# Minibinder variants against a Sphaerotilus JDVT-CTERM system CAAX-type protease

Target sequence: MSSDAWWTTVQLLVIAPVLEEILWRAGLHETLLQRSQWPAARINLAVAFTFALAHGLRTPGSLWAWLTLLPAGYIGLLYQRRRQLLPCIVAHAAMNALWLGVTPSFP

Starting minibinder: MKKKKKKKKKKKKKEEKLMKQVFALLIEFVHKMPKLKKVMDELDEAEDDPDGDPEDIEKLKIELVETFPELLRVIFKLVDVIDELNEVRRQ

Modelled complex:
Amino acid sequence: MSSDAWWTTVQLLVIAPVLEEILWRAGLHETLLQRSQWPAARINLAVAFTFALAHGLRTPGSLWAWLTLLPAGYIGLLYQRRRQLLPCIVAHAAMNALWLGVTPSFP
Amino acid sequence: MKKKKKKKKKKKKKEEKLMKQVFALLIEFVHKMPKLKKVMDELDEAEDDPDGDPEDIEKLKIELVETFPELLRVIFKLVDVIDELNEVRRQ
């Protein structure tokens, strides 16, 4: 059986951060910023919550999914300040790389 | 009045152009992802074969080095066009 280790790495560090940030930042977050009358802080919290919720649905029963709330909140603040995707994608990829190194090490 | 209507029409044309670019780049992304996966799978299989021809492995490595930057170029362009689209929409 061939190993998919390289493909998994490309998915986690390139493909997923790109697609997820397009969907969450350029789609959901930007739309709320343009159309909602909510304060920016509330919008950021709401978007970060939906991100954590979506990860919880993909990995059911995992409390680790809720830890994504913290990086999602940070990336949301970055988006609100910069209104650009690339910094968000880079930050997301860096956090996925960190997550990869930490999560497999916890027995 | 004429000036205002011309500006709104120009903005709408720009939005449509950028949206078409986003869709074209998304289609390109969708096609380049499985191409990259196929090259990576073929290289992995060739490297696992004890009878593997070193020239075949080298050709696949070259194809990988060509294919991965193409995906990155699509990603960078896609990101730029989406940012531009959202900036126009904020106007």
């Amino acid at each position: 059986m061939s190993s998919d280790a390289w493909w998994t790495t490309v998915q986690l560090l390139v493909i997923a951060p790109v697609l997820e940030e397009i969907l969450w930042r350029a789609g959901l977050h930007e739309t709320l910023l343009q159309r909602s009358q909510w304060p920016a802080a509330r919008i950021n919290l709401a978007v970060a919550f939906t991100f954590a919720l979506a990860h919880g649905l993909r990995t059911p029963g995992s409390l680790w999914a809720w830890l994504t709330l913290l990086p999602a909140g940070y990336i949301g603040l970055l988006y609100q300040r910069r209104r650009q995707l690339l910094p968000c994608i880079v930050a997301h990829a860096a956090m996925n790389a960190l997550w990869l190194g930490v999560t497999p090490s916890f027995p | 009045m004429k000036k205002k209507k011309k500006k709104k029409k120009k903005k709408k044309k720009k939005e449509e152009k950028l949206m078409k670019q986003v869709f074209a780049l998304l289609i390109e992304f969708v096609h380049k992802m499985p191409k990259l996966k196929k090259v990576m799978d073929e290289l992995d299989e060739a490297e696992d074969d004890p009878d593997g021809d070193p020239e075949d492995i080298e050709k696949l490595k070259i194809e990988l080095v060509e294919t991965f930057p193409e995906l990155l170029r699509v990603i960078f362009k896609l990101v730029d066009v989406i940012d531009e689209l959202n900036e126009v929409r904020r106007q």

All structures and effects on binding described here came from computational prediction rather than measurement.

## Helix 2 and the region around target Glu30

Round 1 introduced Asp41→Pro, Ile75→Leu and Arg90→Ala into the binder. Computed binding went down, and the starting design remained the incumbent. Arg90, at the end of helix 2, had formed a salt bridge with target Glu30 and lain against target Gln34 and Arg83, whereas alanine only grazed Gln34. Leu75 preserved the contact with target Val18, and Pro41 in helix 1 gained one with target Ser3. The lost salt bridge was a plausible cause, although proline can also strain a helix.

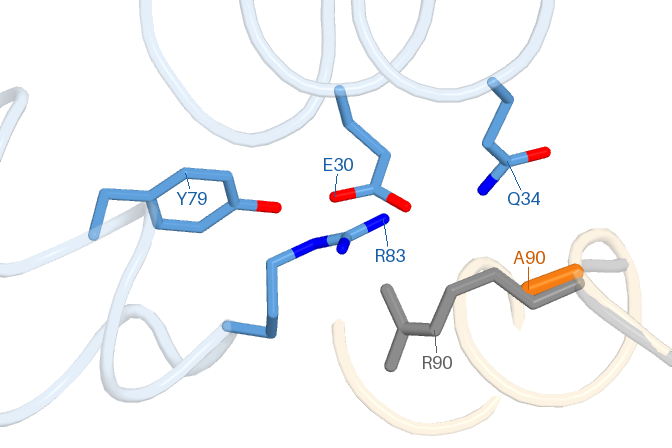
Binder Arg90→Ala with target Glu30, Gln34, Tyr79 and Arg83; in the close-ups, old side chains are gray, new ones orange and target residues blue. Throughout, dashed lines are the polar contacts of just the one model drawn; the description keeps to bonds found in a majority of the models.

Round 2 paired Asp83→Pro with Asn86→Arg. The calculation strongly disfavored the variant, and it was discarded. No reliable bound arrangement emerged. In the incumbent, these helix 2 residues hydrogen-bonded to the target's backbone, Asp83 at Leu85 and Asn86 at Ala26. Proline could not supply such a side-chain bond, and arginine may have been too long for its site.

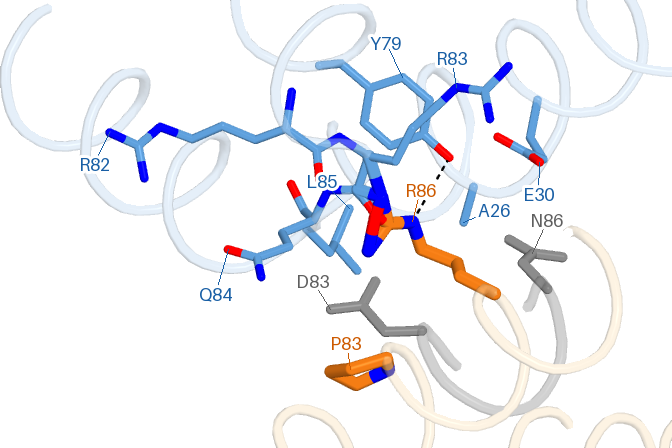
Binder Asn86→Arg and Asp83→Pro with target Ala26, Glu30, Tyr79, Arg82, Arg83, Gln84 and Leu85.

Round 3 combined Ile75→Met, Phe76→Ile and Arg90→Tyr, giving a design expected to be a much weaker binder. It was not kept. The binder shifted on the target, and Met75 reached target Ile15 as well as Val18. However, the smaller Ile76 lost the contact that phenylalanine had made with target Leu86. Tyr90 hydrogen-bonded to target Glu30 and Arg83, but its neutral side chain could not reproduce the salt bridge. Either loss may have contributed.

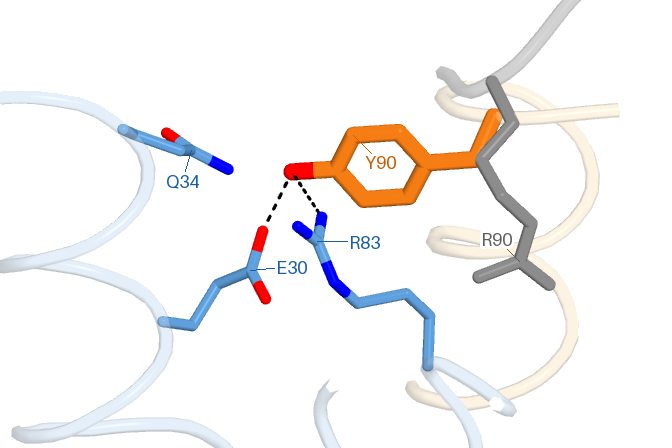
Binder Arg90→Tyr with target Glu30, Gln34 and Arg83, the old binder superposed on the new pose.

## Helix 1 and the target's N terminus

Round 4 tested Met40→Arg with Ile75→Lys. Computed binding fell sharply, leaving the incumbent in place. The variant could not be positioned with confidence. Met40 had rested against target Trp6, Trp7 and Val10, and Ile75 against target Val18. Both mutations put a charge on a nonpolar surface, where shedding water would probably have been costly.

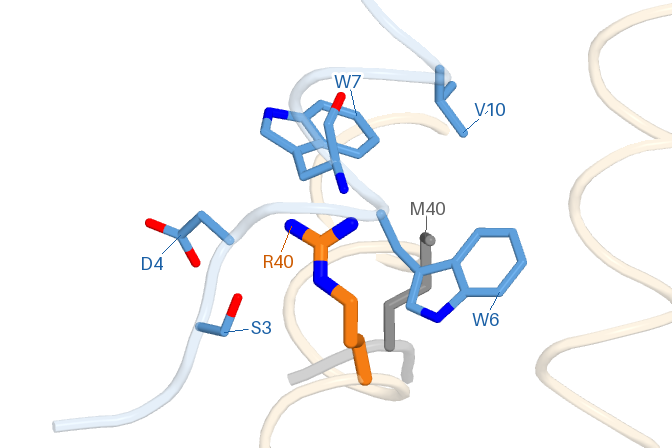
Binder Met40→Arg with target Ser3, Asp4, Trp6, Trp7 and Val10, the variant superposed on the earlier design's pose.

Round 5 made the helix 1 mutations Met33→Gln, Lys37→Arg and Asp44→Glu. Computed binding went up, and this design became the incumbent. Gln33 retained the contact with target Ile15 and added target Trp7. Arg37 lay against Trp7, as lysine had, and also formed a salt bridge with target Asp4. The longer Glu44 kept the hydrogen bond to the backbone of target Ser3, added one to its side chain and touched target Ser2. These additions apparently outweighed the loss of contact between binder Met40 and target Val10, but no single mutation could be credited.

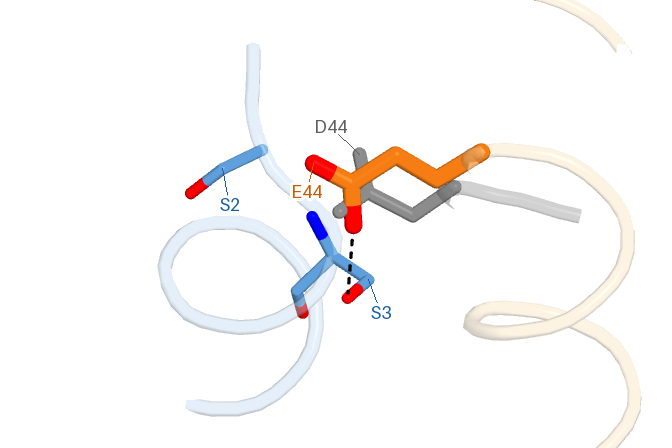
Binder Asp44→Glu with target Ser2 and Ser3.

## The binder's C terminus

Round 6 brought in Arg89→Tyr and Arg90→Lys. The result was expected to bind far more weakly than the incumbent and was set aside. Tyr89 replaced a like-charge approach to target Arg35 with a hydrogen bond and contacted target Gln34. Lys90, however, lost the salt bridge to target Glu30 while staying near the positive target Arg83. Binder Asn86 also lost its bond to target Ala26. Positive charge alone thus seemed insufficient at position 90, perhaps because the bridge needed arginine's reach and broad guanidinium group.

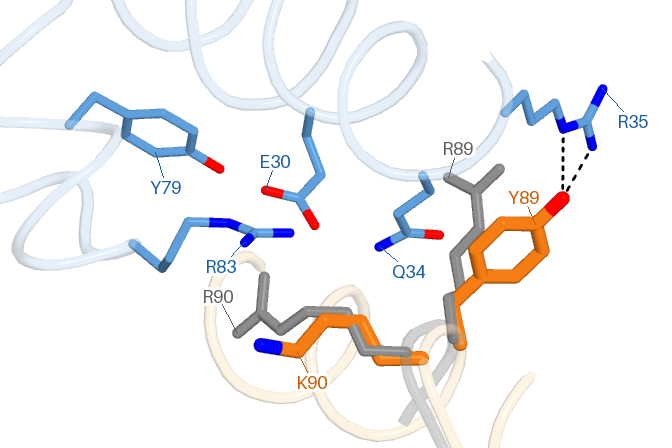
Binder Arg90→Lys and Arg89→Tyr with target Glu30, Gln34, Arg35, Tyr79 and Arg83.

Round 7 examined Arg37→Lys and Arg90→Gln, a pair disfavored by the calculation and not retained. Lys37 preserved both the salt bridge to target Asp4 and the contact with target Trp7. Gln90 offered target Glu30 only a neutral hydrogen bond and no longer rested on target Gln34 or Arg83. Position 90 was therefore the likelier source of the decline.

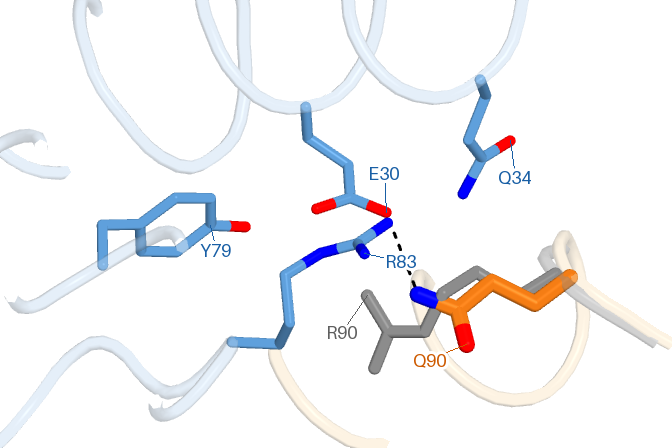
Binder Arg90→Gln with target Glu30, Gln34, Tyr79 and Arg83.

## Helix 2 along the target's helices

Round 8 comprised Arg37→Lys, Glu58→Gln and Val79→Ile. Computed binding was essentially unchanged, so the incumbent stood. Lys37 again kept its partners, and position 58 made no persistent contact in either form. Ile79 stayed on target Leu86 and traded target Leu85 for Ile89, exchanging one nonpolar neighbor for another. The apparent tolerance of Lys37 supported the inference that Arg90→Gln had caused the preceding decline.

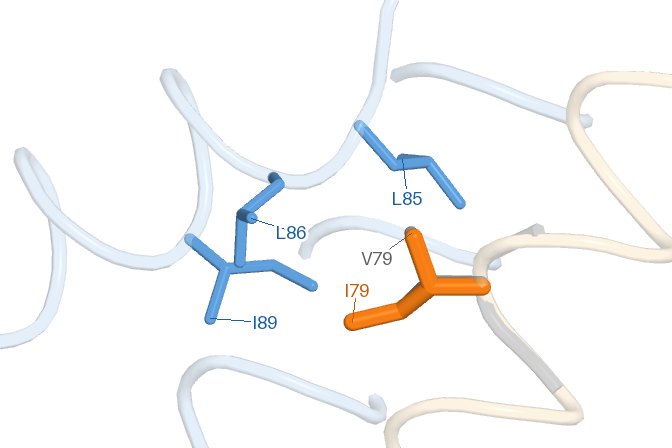
Binder Val79→Ile with target Leu85, Leu86 and Ile89.

Round 9 joined Phe76→Ile to Asp83→Arg. The variant was predicted to be a much weaker binder and was dropped. Ile76 again failed to reach target Leu86. Arginine at binder position 83 lost both the contact with target Gln84 and the hydrogen bond to the target Leu85 backbone. A short carboxylate can readily accept a bond from a backbone amide, which arginine's side chain cannot. Binder Val79 and Asn86 lost contacts too, suggesting a wider loosening of helix 2.

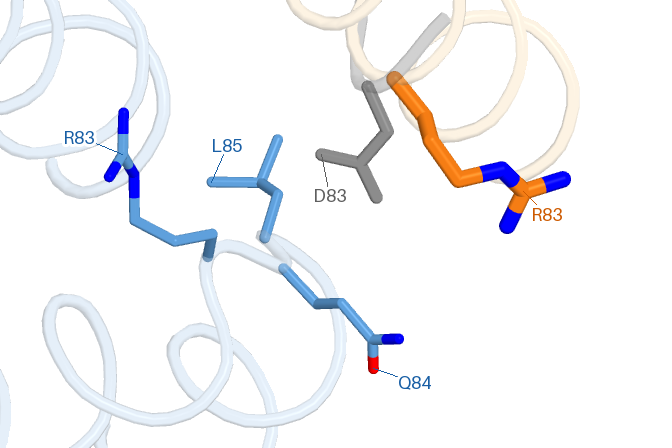
Binder Asp83→Arg with target Arg83, Gln84 and Leu85.

Round 10 applied Phe68→Ile and Asp83→Gln. Computed binding decreased, and neither mutation was carried forward. Ile68 gave up phenylalanine's marginal contact with target Val14. Gln83 maintained the backbone hydrogen bond to target Leu85 and touched both Gln84 and Leu85, so the local contacts did little to explain the result. Aspartate's charge may have mattered, as may the losses between binder Glu44 and target Ser3 and between binder Arg90 and target Gln34.

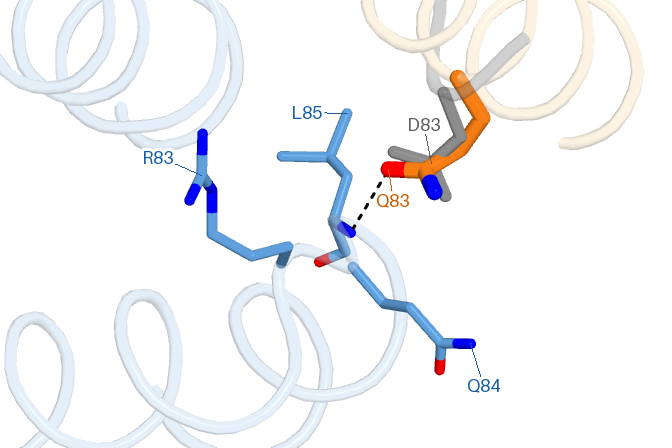
Binder Asp83→Gln with target Arg83, Gln84 and Leu85.

Round 11 substituted Phe68→Leu, Leu78→Lys and Arg89→Leu. The calculation disfavored this set heavily, and the incumbent was retained. The binding mode was too uncertain for new contacts to be assigned. Leu78 had lain against target Ile22, a nonpolar partner ill suited to lysine's charge. That made it a reasonable suspect, although the mutations at positions 68 and 89 could not be excluded.

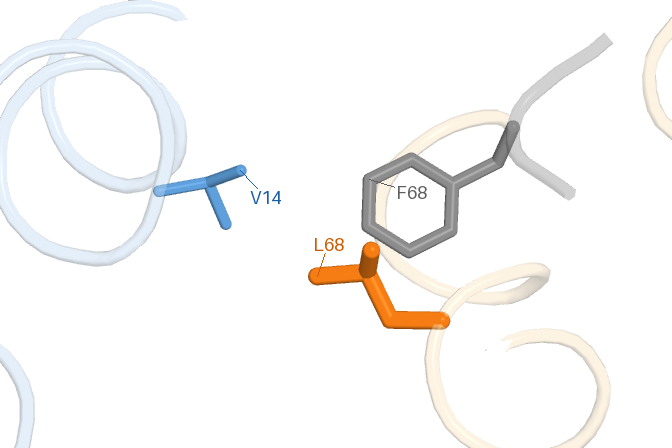
Binder Phe68→Leu with target Val14, the variant superposed on the earlier design's pose.

## The surface around target Trp7

Round 12 introduced Arg37→Gly, Met40→Gln and Arg89→Lys. Computed binding went down, and the variant was not adopted. Gly37 lost the salt bridge to target Asp4 and almost all contact with target Trp7, while binder Gln33 came away from target Trp7 and Ile15. Gln40 stayed on Trp7 and gained hydrogen bonds to target Ser3 and Trp6, which apparently did not compensate. Lys89 merely brushed target Gln34. Glycine may also have destabilized helix 1.

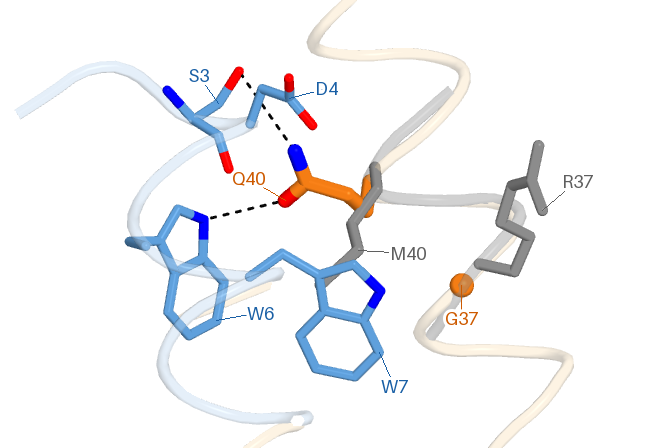
Binder Met40→Gln and Arg37→Gly with target Ser3, Asp4, Trp6 and Trp7, the old binder superposed on the new pose.

Round 13 paired Glu15→Met with Met40→Leu. This design was expected to be a stronger binder and took over as the incumbent. Position 15 had no lasting target contact before or after. Whereas Met40 had touched only target Trp7 in the previous incumbent, Leu40 lay against both Trp6 and Trp7, a suitable setting for a branched nonpolar side chain. Binder Arg89 also gained a hydrogen bond to target Thr31. Leu40 was the more direct explanation, though it was not tested alone.

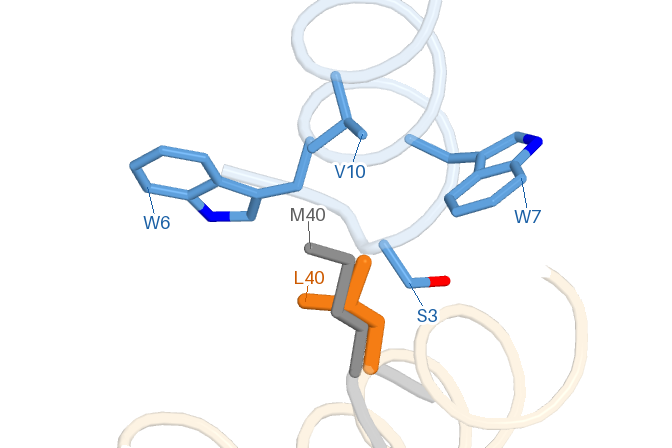
Binder Met40→Leu with target Ser3, Trp6, Trp7 and Val10.

Round 14 combined Gln33→Leu, Asp41→Glu and Asn86→Lys. Computed binding dropped steeply, and the mutations were discarded. Leu33 kept target Ile15 but lost Trp7, and Glu41 lacked the hydrogen bond that Asp41 had by then formed with target Ser3. The salt bridge from binder Arg37 to target Asp4 also disappeared. On helix 2, Lys86 exchanged the backbone bond to target Ala26 for bonds with target Gln34, Tyr79 and Arg83. These new bonds evidently could not offset the losses across both helices.

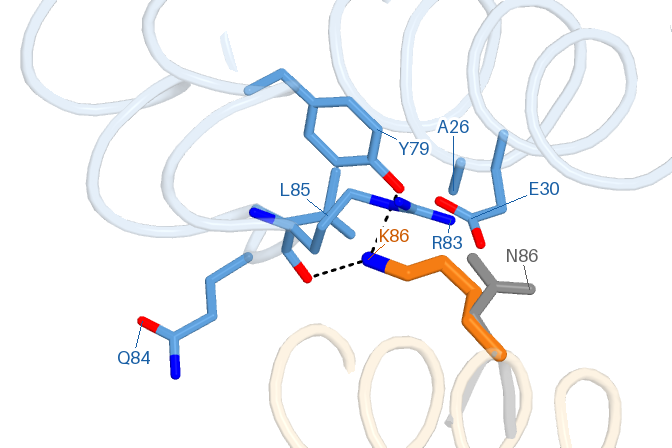
Binder Asn86→Lys with target Ala26, Glu30, Tyr79, Arg83, Gln84 and Leu85.

Round 15 tested Phe23→Ala, Leu40→Phe and Glu55→Ala. The calculation showed no clear preference, and the incumbent was kept. Positions 23 and 55 made no consistent contact with the target. Phe40 covered target Trp6 and Trp7 and extended to Ser3 and Val10, while binder Glu44 lost a hydrogen bond to Ser3. The site appeared to accommodate a larger hydrophobic group without a net gain.

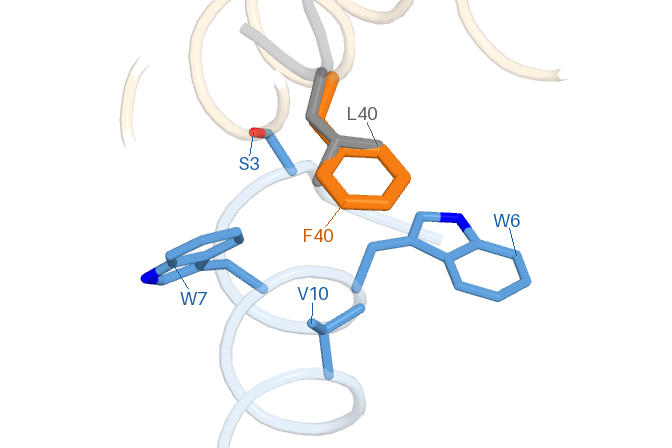
Binder Leu40→Phe with target Ser3, Trp6, Trp7 and Val10.

Round 16 comprised Gln33→Tyr, Asp41→Ser and Asp83→Asn. A much weaker binder was predicted, and the incumbent stayed. Tyr33 retained target Trp7 and Ile15 and added a hydrogen bond to target Gln11, but Ser41 lost the bond to target Ser3. Binder Phe29, Arg37 and Leu40 lost their interactions with target Ile15, Asp4 and Trp6, respectively, suggesting a poorer fit of helix 1. Asn83 kept the backbone bond to target Leu85 but left Gln84. As in round 10, preserving that bond with a neutral amide did not prevent a decline.

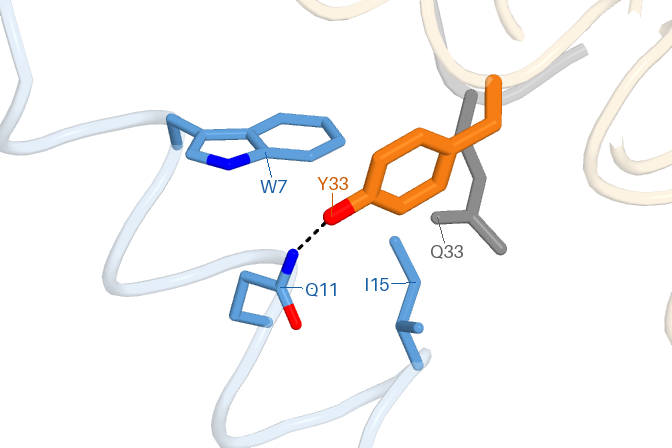
Binder Gln33→Tyr with target Trp7, Gln11 and Ile15.

## The interface as a whole

The best design was that of round 13, carrying Glu15→Met, Met33→Gln, Lys37→Arg, Met40→Leu and Asp44→Glu. It was expected to be a stronger binder than the starting design, and its interface was predicted with confidence.

Final minibinder: MKKKKKKKKKKKKKMEKLMKQVFALLIEFVHKQPKLRKVLDELEEAEDDPDGDPEDIEKLKIELVETFPELLRVIFKLVDVIDELNEVRRQ

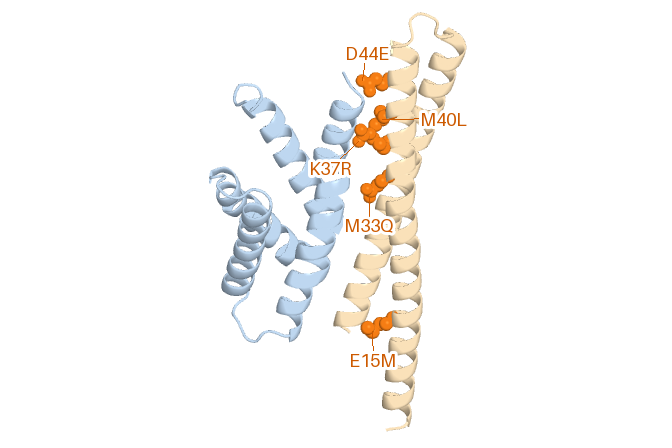
The whole final complex, with the target pale blue, the binder pale orange and side chains that differ from the start as orange spheres.

On helix 1, the predictions favored a hydrophobic residue at position 40, leucine or phenylalanine, against target Trp6 and Trp7. They also favored arginine or lysine at position 37 opposite target Asp4, with Asp41 and Glu44 hydrogen-bonding to target Ser3. Gln33 spanned target Trp7 and Ile15, while Phe29 and Leu36 provided further nonpolar contact.

On helix 2, the favored pattern was nonpolar side chains at positions 75, 76, 78, 79 and 82, facing target Val18, Ile22, Leu85 and Leu86. Phenylalanine suited position 76, and either valine or isoleucine suited position 79. Beyond these, the calculation preferred Asp83 and Asn86, bonded to the target's backbone at Leu85 and Ala26, and Arg90, paired with target Glu30.

Because mutations were always made in combination, these individual preferences remained inferences. The predictions argued against charge at the nonpolar positions 40, 75 and 78, proline or glycine within the contacting helices, and replacement of Phe76, Asp83, Asn86 or Arg90, even where the substitute made new hydrogen bonds.